# Side-chain changes in a nanobody against a MerR family regulator

The target is a putative MerR family transcriptional regulator from Aquificaceae.

Target sequence: MRIGELANRLGINPKTLRYWEEIGLLPPPDRDASGYRDYTEEYVFLCEFILKAKSMGFKLEDIKEIISLKLSGRTPCGCVEEKIREKIREIERLIEELKSQRELLESMLKERRDMPASVCPIIESIG

Starting nanobody, numbered sequentially along the chain: QVQLQESGGGLVQPGGSLRLSCAASGFTEEIFIMRWYRQAPGEEREFVAFILVGLNFYNYADSVKGRFTISRDNGKNTLYLQMNSLKPEDTAVYFCVAVTRSWTESWGQGTQVTVSS

Structure prediction before any mutation:
């Protein structure tokens, strides 16, 4: 597929893909007979992994090392290992907060009170 | 499941060459990464090289760069490792590894490479 099709499937700008290639985050694709970049379906999988790591707040230089370790099947060590552990702890805290929020909302629904219209409209407008 | 069978190991003198092969069978359409690992007696398994299926992208451990070449036969689901300028420290059992898009690993049984005077 061309760079435009790949970028559209990923919901990103084609310049982002060129930048990732330039900094060595993505392998350079093969070229077709006309000289255009020809991306395989495996690029979608690799790019989705990159986007997931970015969404977790990792810096691009850390993502590059994480991908290299993942592709080679090696375990992280040193600074990268600690950055990953810190991120895991942050995610665990967020999960617990979201669980508490969910439980609060579920408890409100289980009580199923007939509320005055002035109280009920607040809850309904949220939902 | 993916099944892997390595071949091409043997005894070789320092400075010599060997070509390892790994034939993949089963659900090979799910394979995303193929790798070579090696394990010397009493040592932990060591990464040697990987190739991404369908991207023709590869990398090597520093210890083998410039001497080893990983490649793949697109039509036969066969992974290769060309090993040149072999050294005694390259002596190990070499394992082929296939990794699927779900990150499930399949390992071959290994092939022995011995580099000795």
């Amino acid at each position: 597929m061309r760079i435009g099709e790949l970028a559209n499937r990923l919901g990103i700008n084609p310049k982002t893909l060129r930048y990732w290639e330039e900094i060595g985050l993505l392998p350079p694709p093969d070229r077709d007979a006309s000289g255009y970049r020809d991306y395989t379906e495996e690029y979608v999988f690799l790019c989705e992994f990159i986007l997931k790591a970015k969404s977790m707040g990792f810096k691009l230089e850390d993502i590059k090392e994480i991908i290299s370790l993942k592709l080679s099947g090696r375990t992280p060590c040193g600074c990268v290992e600690e950055k990953i552990r810190e991120k895991i702890r942050e995610i665990e805290r967020l999960i617990e907060e979201l669980k508490s929020q969910r439980e609060l909302l579920e408890s409100m629904l289980k009580e199923r009170r007939d509320m005055p219209a002035s109280v009920c409209p607040i809850i309904e407008s949220i939902g | 499941q993916v099944q892997l069978q390595e071949s091409g190991g043997g005894l070789v003198q320092p400075g010599g060459s060997l070509r390892l092969s790994c034939a993949a069978s089963g659900f090979t359409e799910e394979i995303f990464i193929m790798r070579w690992y090696r394990q010397a007696p009493g040592e932990e398994r060591e990464f040697v090289a990987f190739i991404l299926v369908g991207l023709n992208f590869y990398n090597y451990a520093d210890s083998v760069k410039g001497r080893f070449t990983i490649s793949r036969d697109n039509g036969k689901n066969t992974l290769y490792l060309q090993m040149n300028s072999l050294k005694p420290e390259d002596t190990a059992v070499y394992f082929c590894v296939a990794v699927t898009r779900s990150w499930t690993e399949s390992w071959g049984q290994g092939t022995q490479v011995t580099v000795s005077s």

All structures and binding effects here were computed, and would need experiments to confirm them.

## 1. F50I

With F50I, the modelled complex seemed far more loosely bound. Binder F50, in CDR2, had rested against target L71 and S72, whereas the variant could not be placed reliably. Isoleucine probably could not replace the ring's broad face. The starting design remained the incumbent.

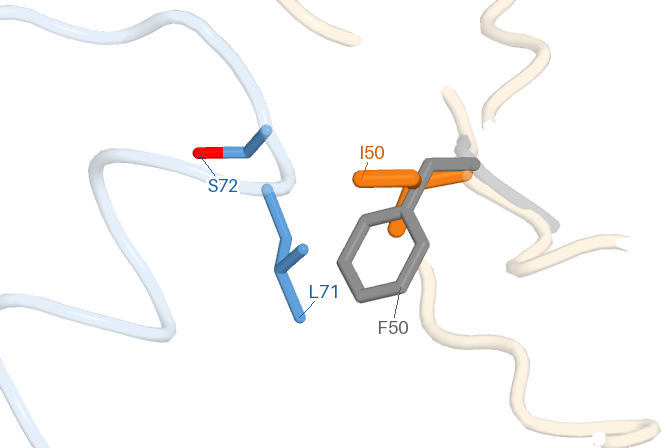
F50I laid onto the earlier pose, with the old side chain gray, the new one orange, and target L71 and S72 blue. The close-ups each come from a single predicted structure, whose polar contacts are dashed; the discussion ignores those that don't recur across predictions.

## 2. L55I

The L55I variant gained predicted affinity and became the incumbent. In CDR2, isoleucine kept leucine's contacts with target E42 and Y43 and added P27, while binder W103 reached target F49. Branching nearer the backbone may have suited this surface better.

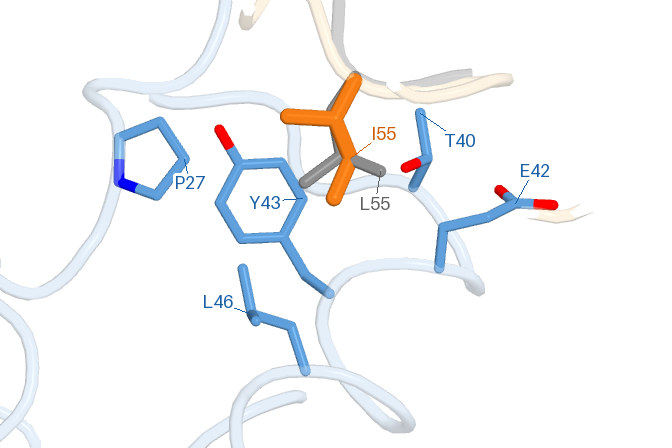
L55I beside target P27, T40, E42, Y43 and L46.

## 3. R35M and F50K

Consider R35M with F50K. Relative to the incumbent, computed affinity was sharply lowered, and neither change was kept. Binder R35, in CDR1, had hydrogen-bonded to the backbone of target K70, L71 and S72, which methionine's side chain cannot do. Lysine put a charge in place of the ring that had covered target L71. Either could have hurt, and no dependable pose emerged.

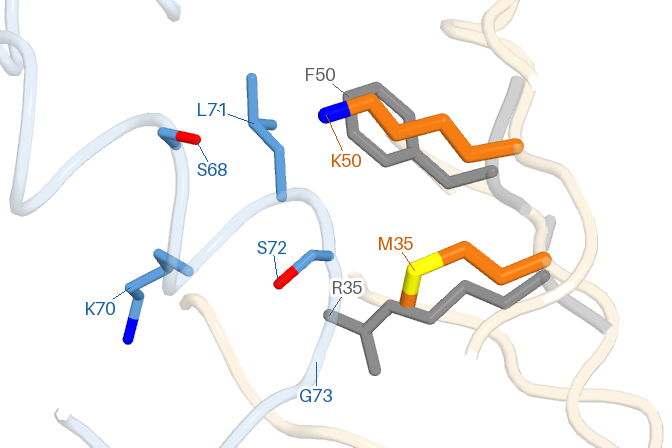
R35M and F50K with target S68, K70, L71, S72 and G73.

## 4. F32Y and F50L

According to the prediction, the variant with F32Y and F50L bound far worse than the incumbent, which stayed. Binder F32, in CDR1, had lain against target E42 and F45, but the variant's placement was uncertain. Losing the ring at binder position 50 again was a plausible cause, though this trial could not separate the changes.

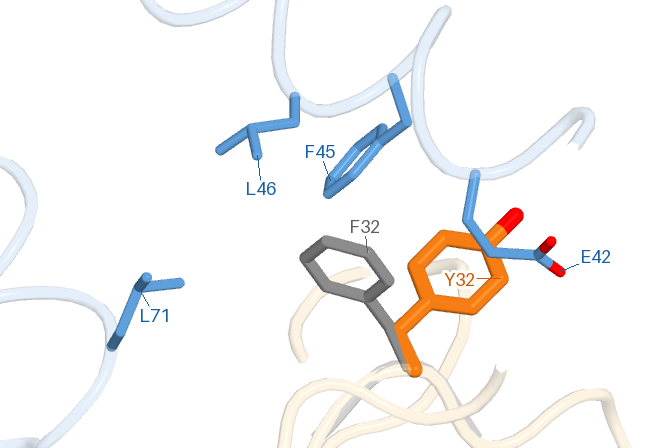
F32Y overlaid on the earlier pose, with target E42, F45, L46 and L71.

## 5. G54R and N56P

In silico, G54R with N56P improved affinity over the incumbent, and both CDR2 changes were carried forward. Binder R54 retained glycine's backbone hydrogen bond to target T40, added packing against T40 and E42, and formed a salt bridge with E42. Binder N56 had only grazed target D30, whereas proline settled against P29, D30 and Y43. Charge pairing and a stiffer loop may both have helped.

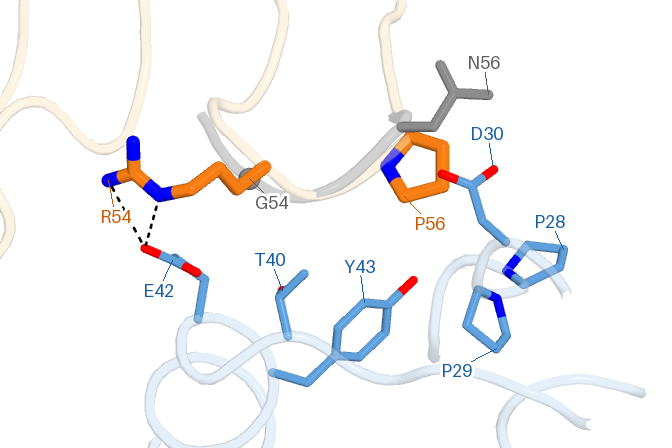
G54R and N56P with target P28, P29, D30, T40, E42 and Y43.

## 6. F57Y

With F57Y, the predicted complex seemed about as tightly bound, so the incumbent kept F57. Either ring in this CDR2 position touched target P27 and L71, suggesting that the hydroxyl was accommodated but added little.

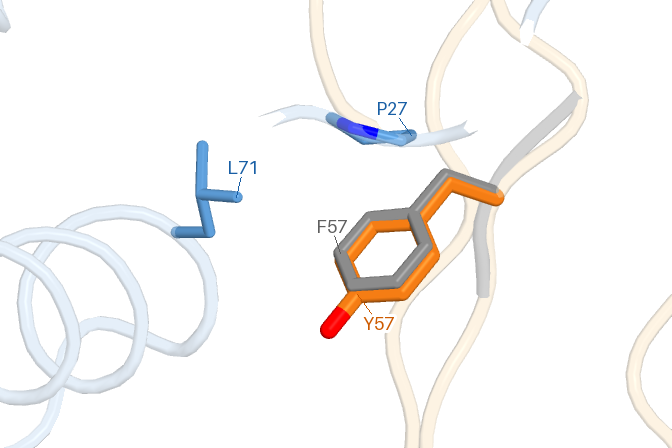
F57Y beside target P27 and L71.

## 7. F32Y

The F32Y variant lost predicted affinity and was dropped. Tyrosine still met target E42 and F45, but other contacts shifted. Binder R101 moved its salt bridge from target E42 to E48, binder R54 lost its hydrogen bond to target T40, and binder P56 left target P29. Although binder I33 gained contact with target F45, fitting the hydroxyl apparently unsettled the region around target E42.

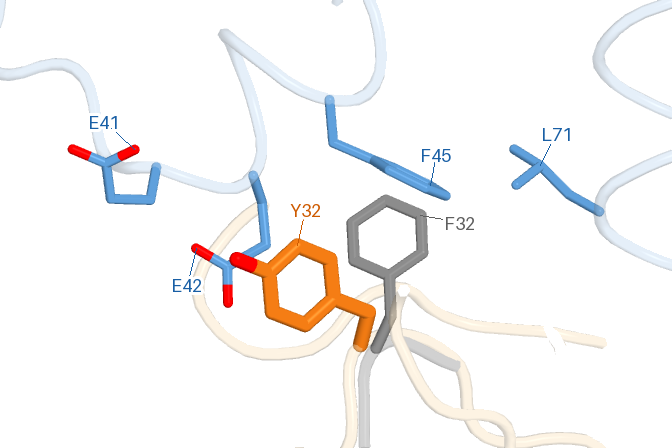
F32Y with target E41, E42, F45 and L71.

## 8. T104N

Next came T104N, which left computed affinity about where it was. Neither threonine nor asparagine at this CDR3 position made lasting contact with the target, consistent with a neutral polar swap. The incumbent stood.

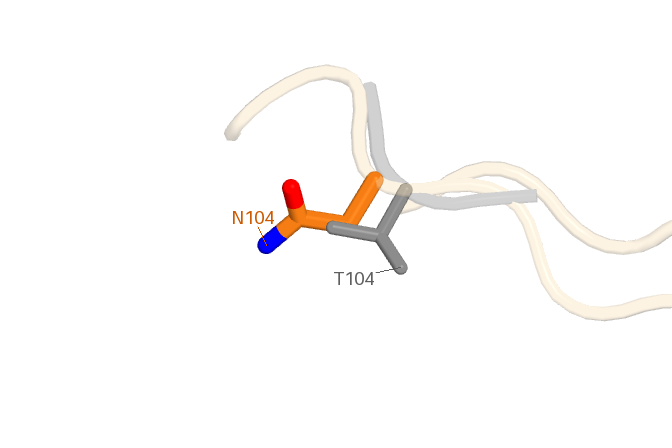
T104N, with no target residue near enough to draw.

## 9. Y58T

The prediction had the Y58T variant binding better than the incumbent, which it replaced. Neither residue at this CDR2 position steadily touched the target. Elsewhere, target L71 gained contact with binder W103 and lost it with binder F57. The benefit may have been indirect; the contacts did not clearly explain it.

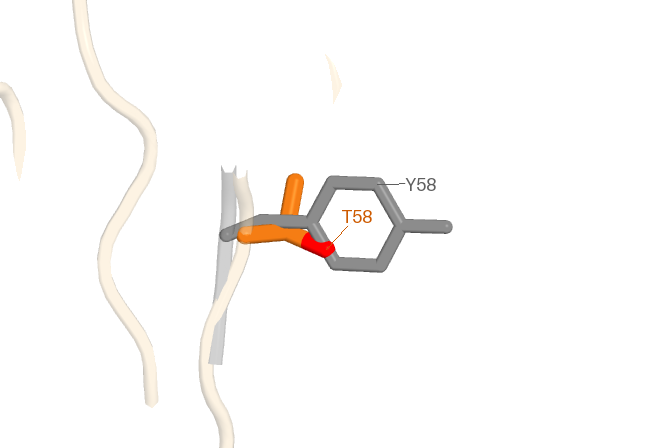
Y58T, with no target residue close enough to show.

## 10. P56Y

In silico, the P56Y variant's affinity declined steeply relative to the incumbent, so proline stayed. Tyrosine held none of proline's contacts with target P29, D30 and Y43. In CDR3, binder R101 also left target F45, and binder W103 left target F49 and L71. The compact proline ring probably fitted where a large aromatic could not.

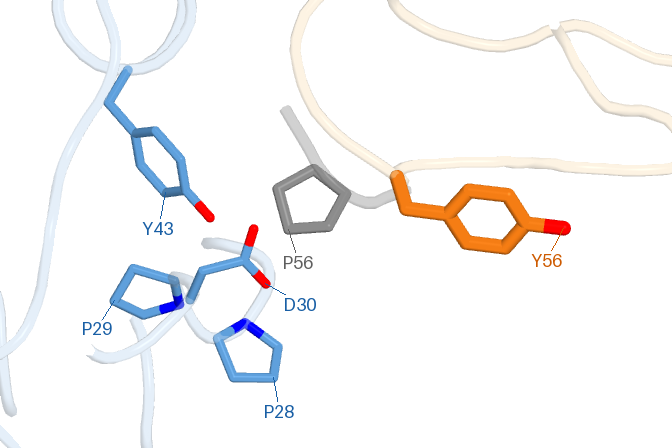
P56Y with target P28, P29, D30 and Y43.

## 11. I55L

With I55L, the modelled complex seemed much more loosely bound, and isoleucine was retained. Both isomers touched target P27, E42, Y43 and L46, but with leucine, binder P56 lost target D30 and binder W103 lost target F49 and L71. Binder F57 regained target L71. Side-chain shape here may have governed how the rest of the binder sat.

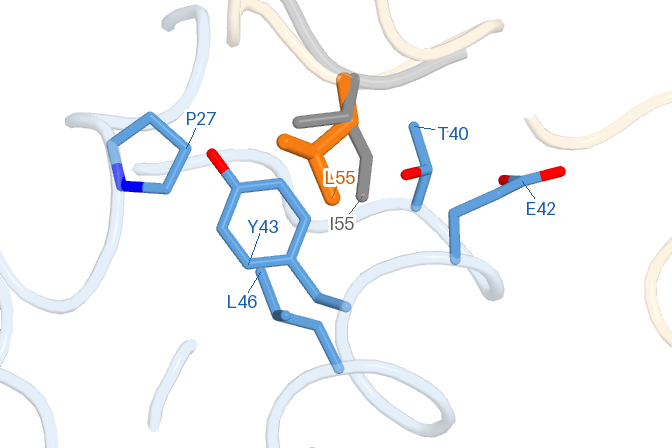
I55L beside target P27, T40, E42, Y43 and L46.

## 12. P56N

The P56N variant lost a great deal of predicted affinity and was discarded. Asparagine gave up proline's packing on target P29, D30 and Y43, while binder R54 lost its hold on target T40 and its salt bridge with target E42. Proline's restricted backbone may therefore have helped position the arginine.

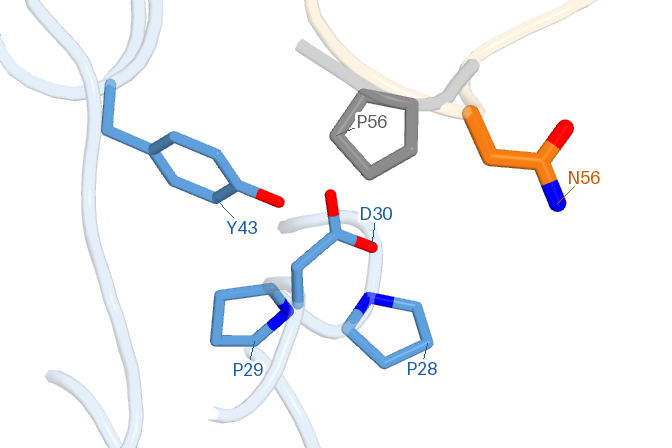
P56N with target P28, P29, D30 and Y43.

## 13. F50Y

Take F50Y. Expected affinity was neither appreciably raised nor lowered, and the incumbent kept F50. Tyrosine covered target L71 and S72 as phenylalanine had. Since every nonaromatic replacement had fared badly, alone or paired with another change, the ring was probably what mattered.

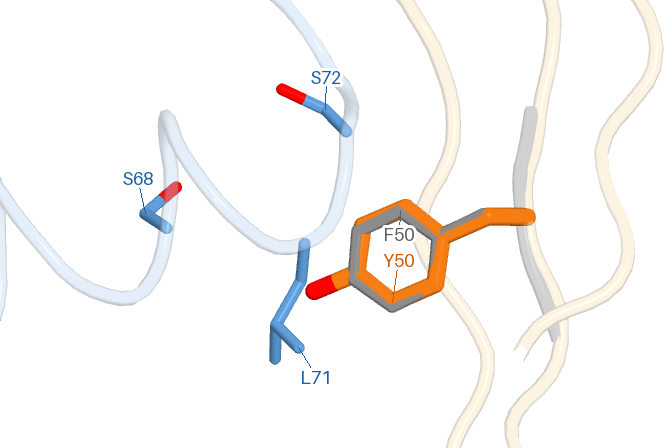
F50Y beside target S68, L71 and S72.

## 14. R54Y

According to the prediction, the R54Y variant bound worse than the incumbent, so arginine stayed. Tyrosine preserved the backbone hydrogen bond to target T40 and contact with E42, but lost the salt bridge and the packing on T40. Binder R101 and W103 also shed contacts. A positive charge likely suited this acidic spot better than a neutral ring.

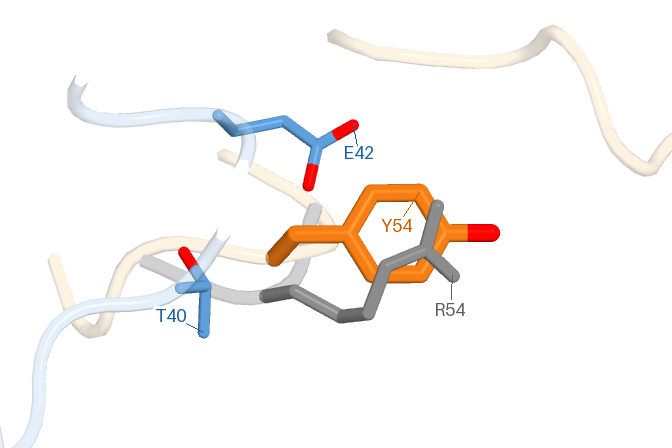
R54Y with target T40 and E42.

## 15. V53Y and F57G

In silico, V53Y with F57G fell far below the incumbent in affinity, and neither was adopted. Binder V53 had merely brushed target E42 and binder F57 had leaned on target P27; neither replacement made steady contact. Binder F32 picked up target L46 and L71, but binder R35, Y37 and R54 lost hydrogen bonds to target S72, G73 and T40, respectively. Added bulk, a missing ring or glycine's flexibility could each have been responsible.

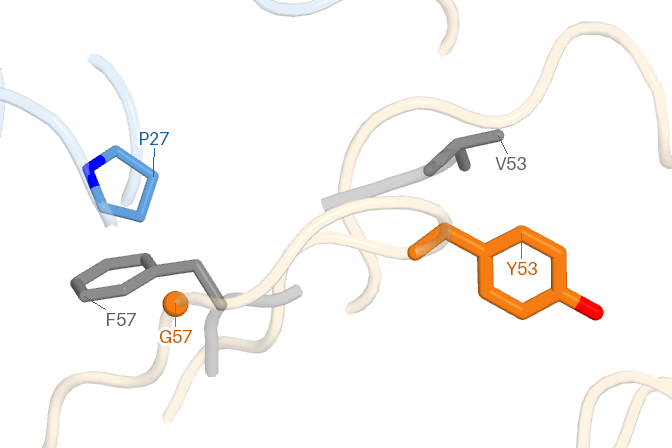
V53Y and F57G with target P27.

## What the predictions favor

The best design came from trial 9, carried L55I, G54R, N56P and Y58T, and was predicted to bind far better than the start.

Final sequence: QVQLQESGGGLVQPGGSLRLSCAASGFTEEIFIMRWYRQAPGEEREFVAFILVRIPFTNYADSVKGRFTISRDNGKNTLYLQMNSLKPEDTAVYFCVAVTRSWTESWGQGTQVTVSS

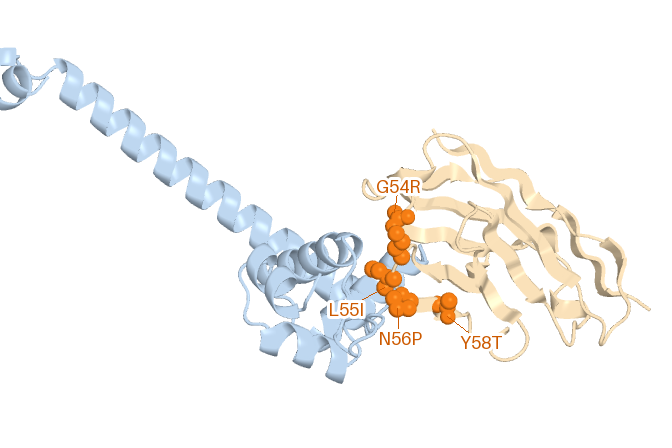
The final complex, with the target pale blue, the binder pale orange, and side chains that differ from the start as orange spheres.

Against target P27–D30 and T40–L46, the predictions favor a binder with positively charged R54, β-branched I55 and rigid P56. Around target K70–G73, they favor an aromatic ring, phenylalanine or tyrosine, at binder position 50, with binder R35 and Y37 hydrogen-bonding to the target backbone. Binder F32, R101 and W103 cover target F45, and R101 also pairs with target E42, although Y37, R101 and W103 were never varied. At binder position 58, threonine is preferred to tyrosine despite making no steady contact.

In the binder, the predictions argue against a nonaromatic residue at 50, tyrosine at 32 or 54, leucine at 55, and tyrosine or asparagine at 56. R35M, V53Y and F57G also deserve caution, though each was tried only alongside another change.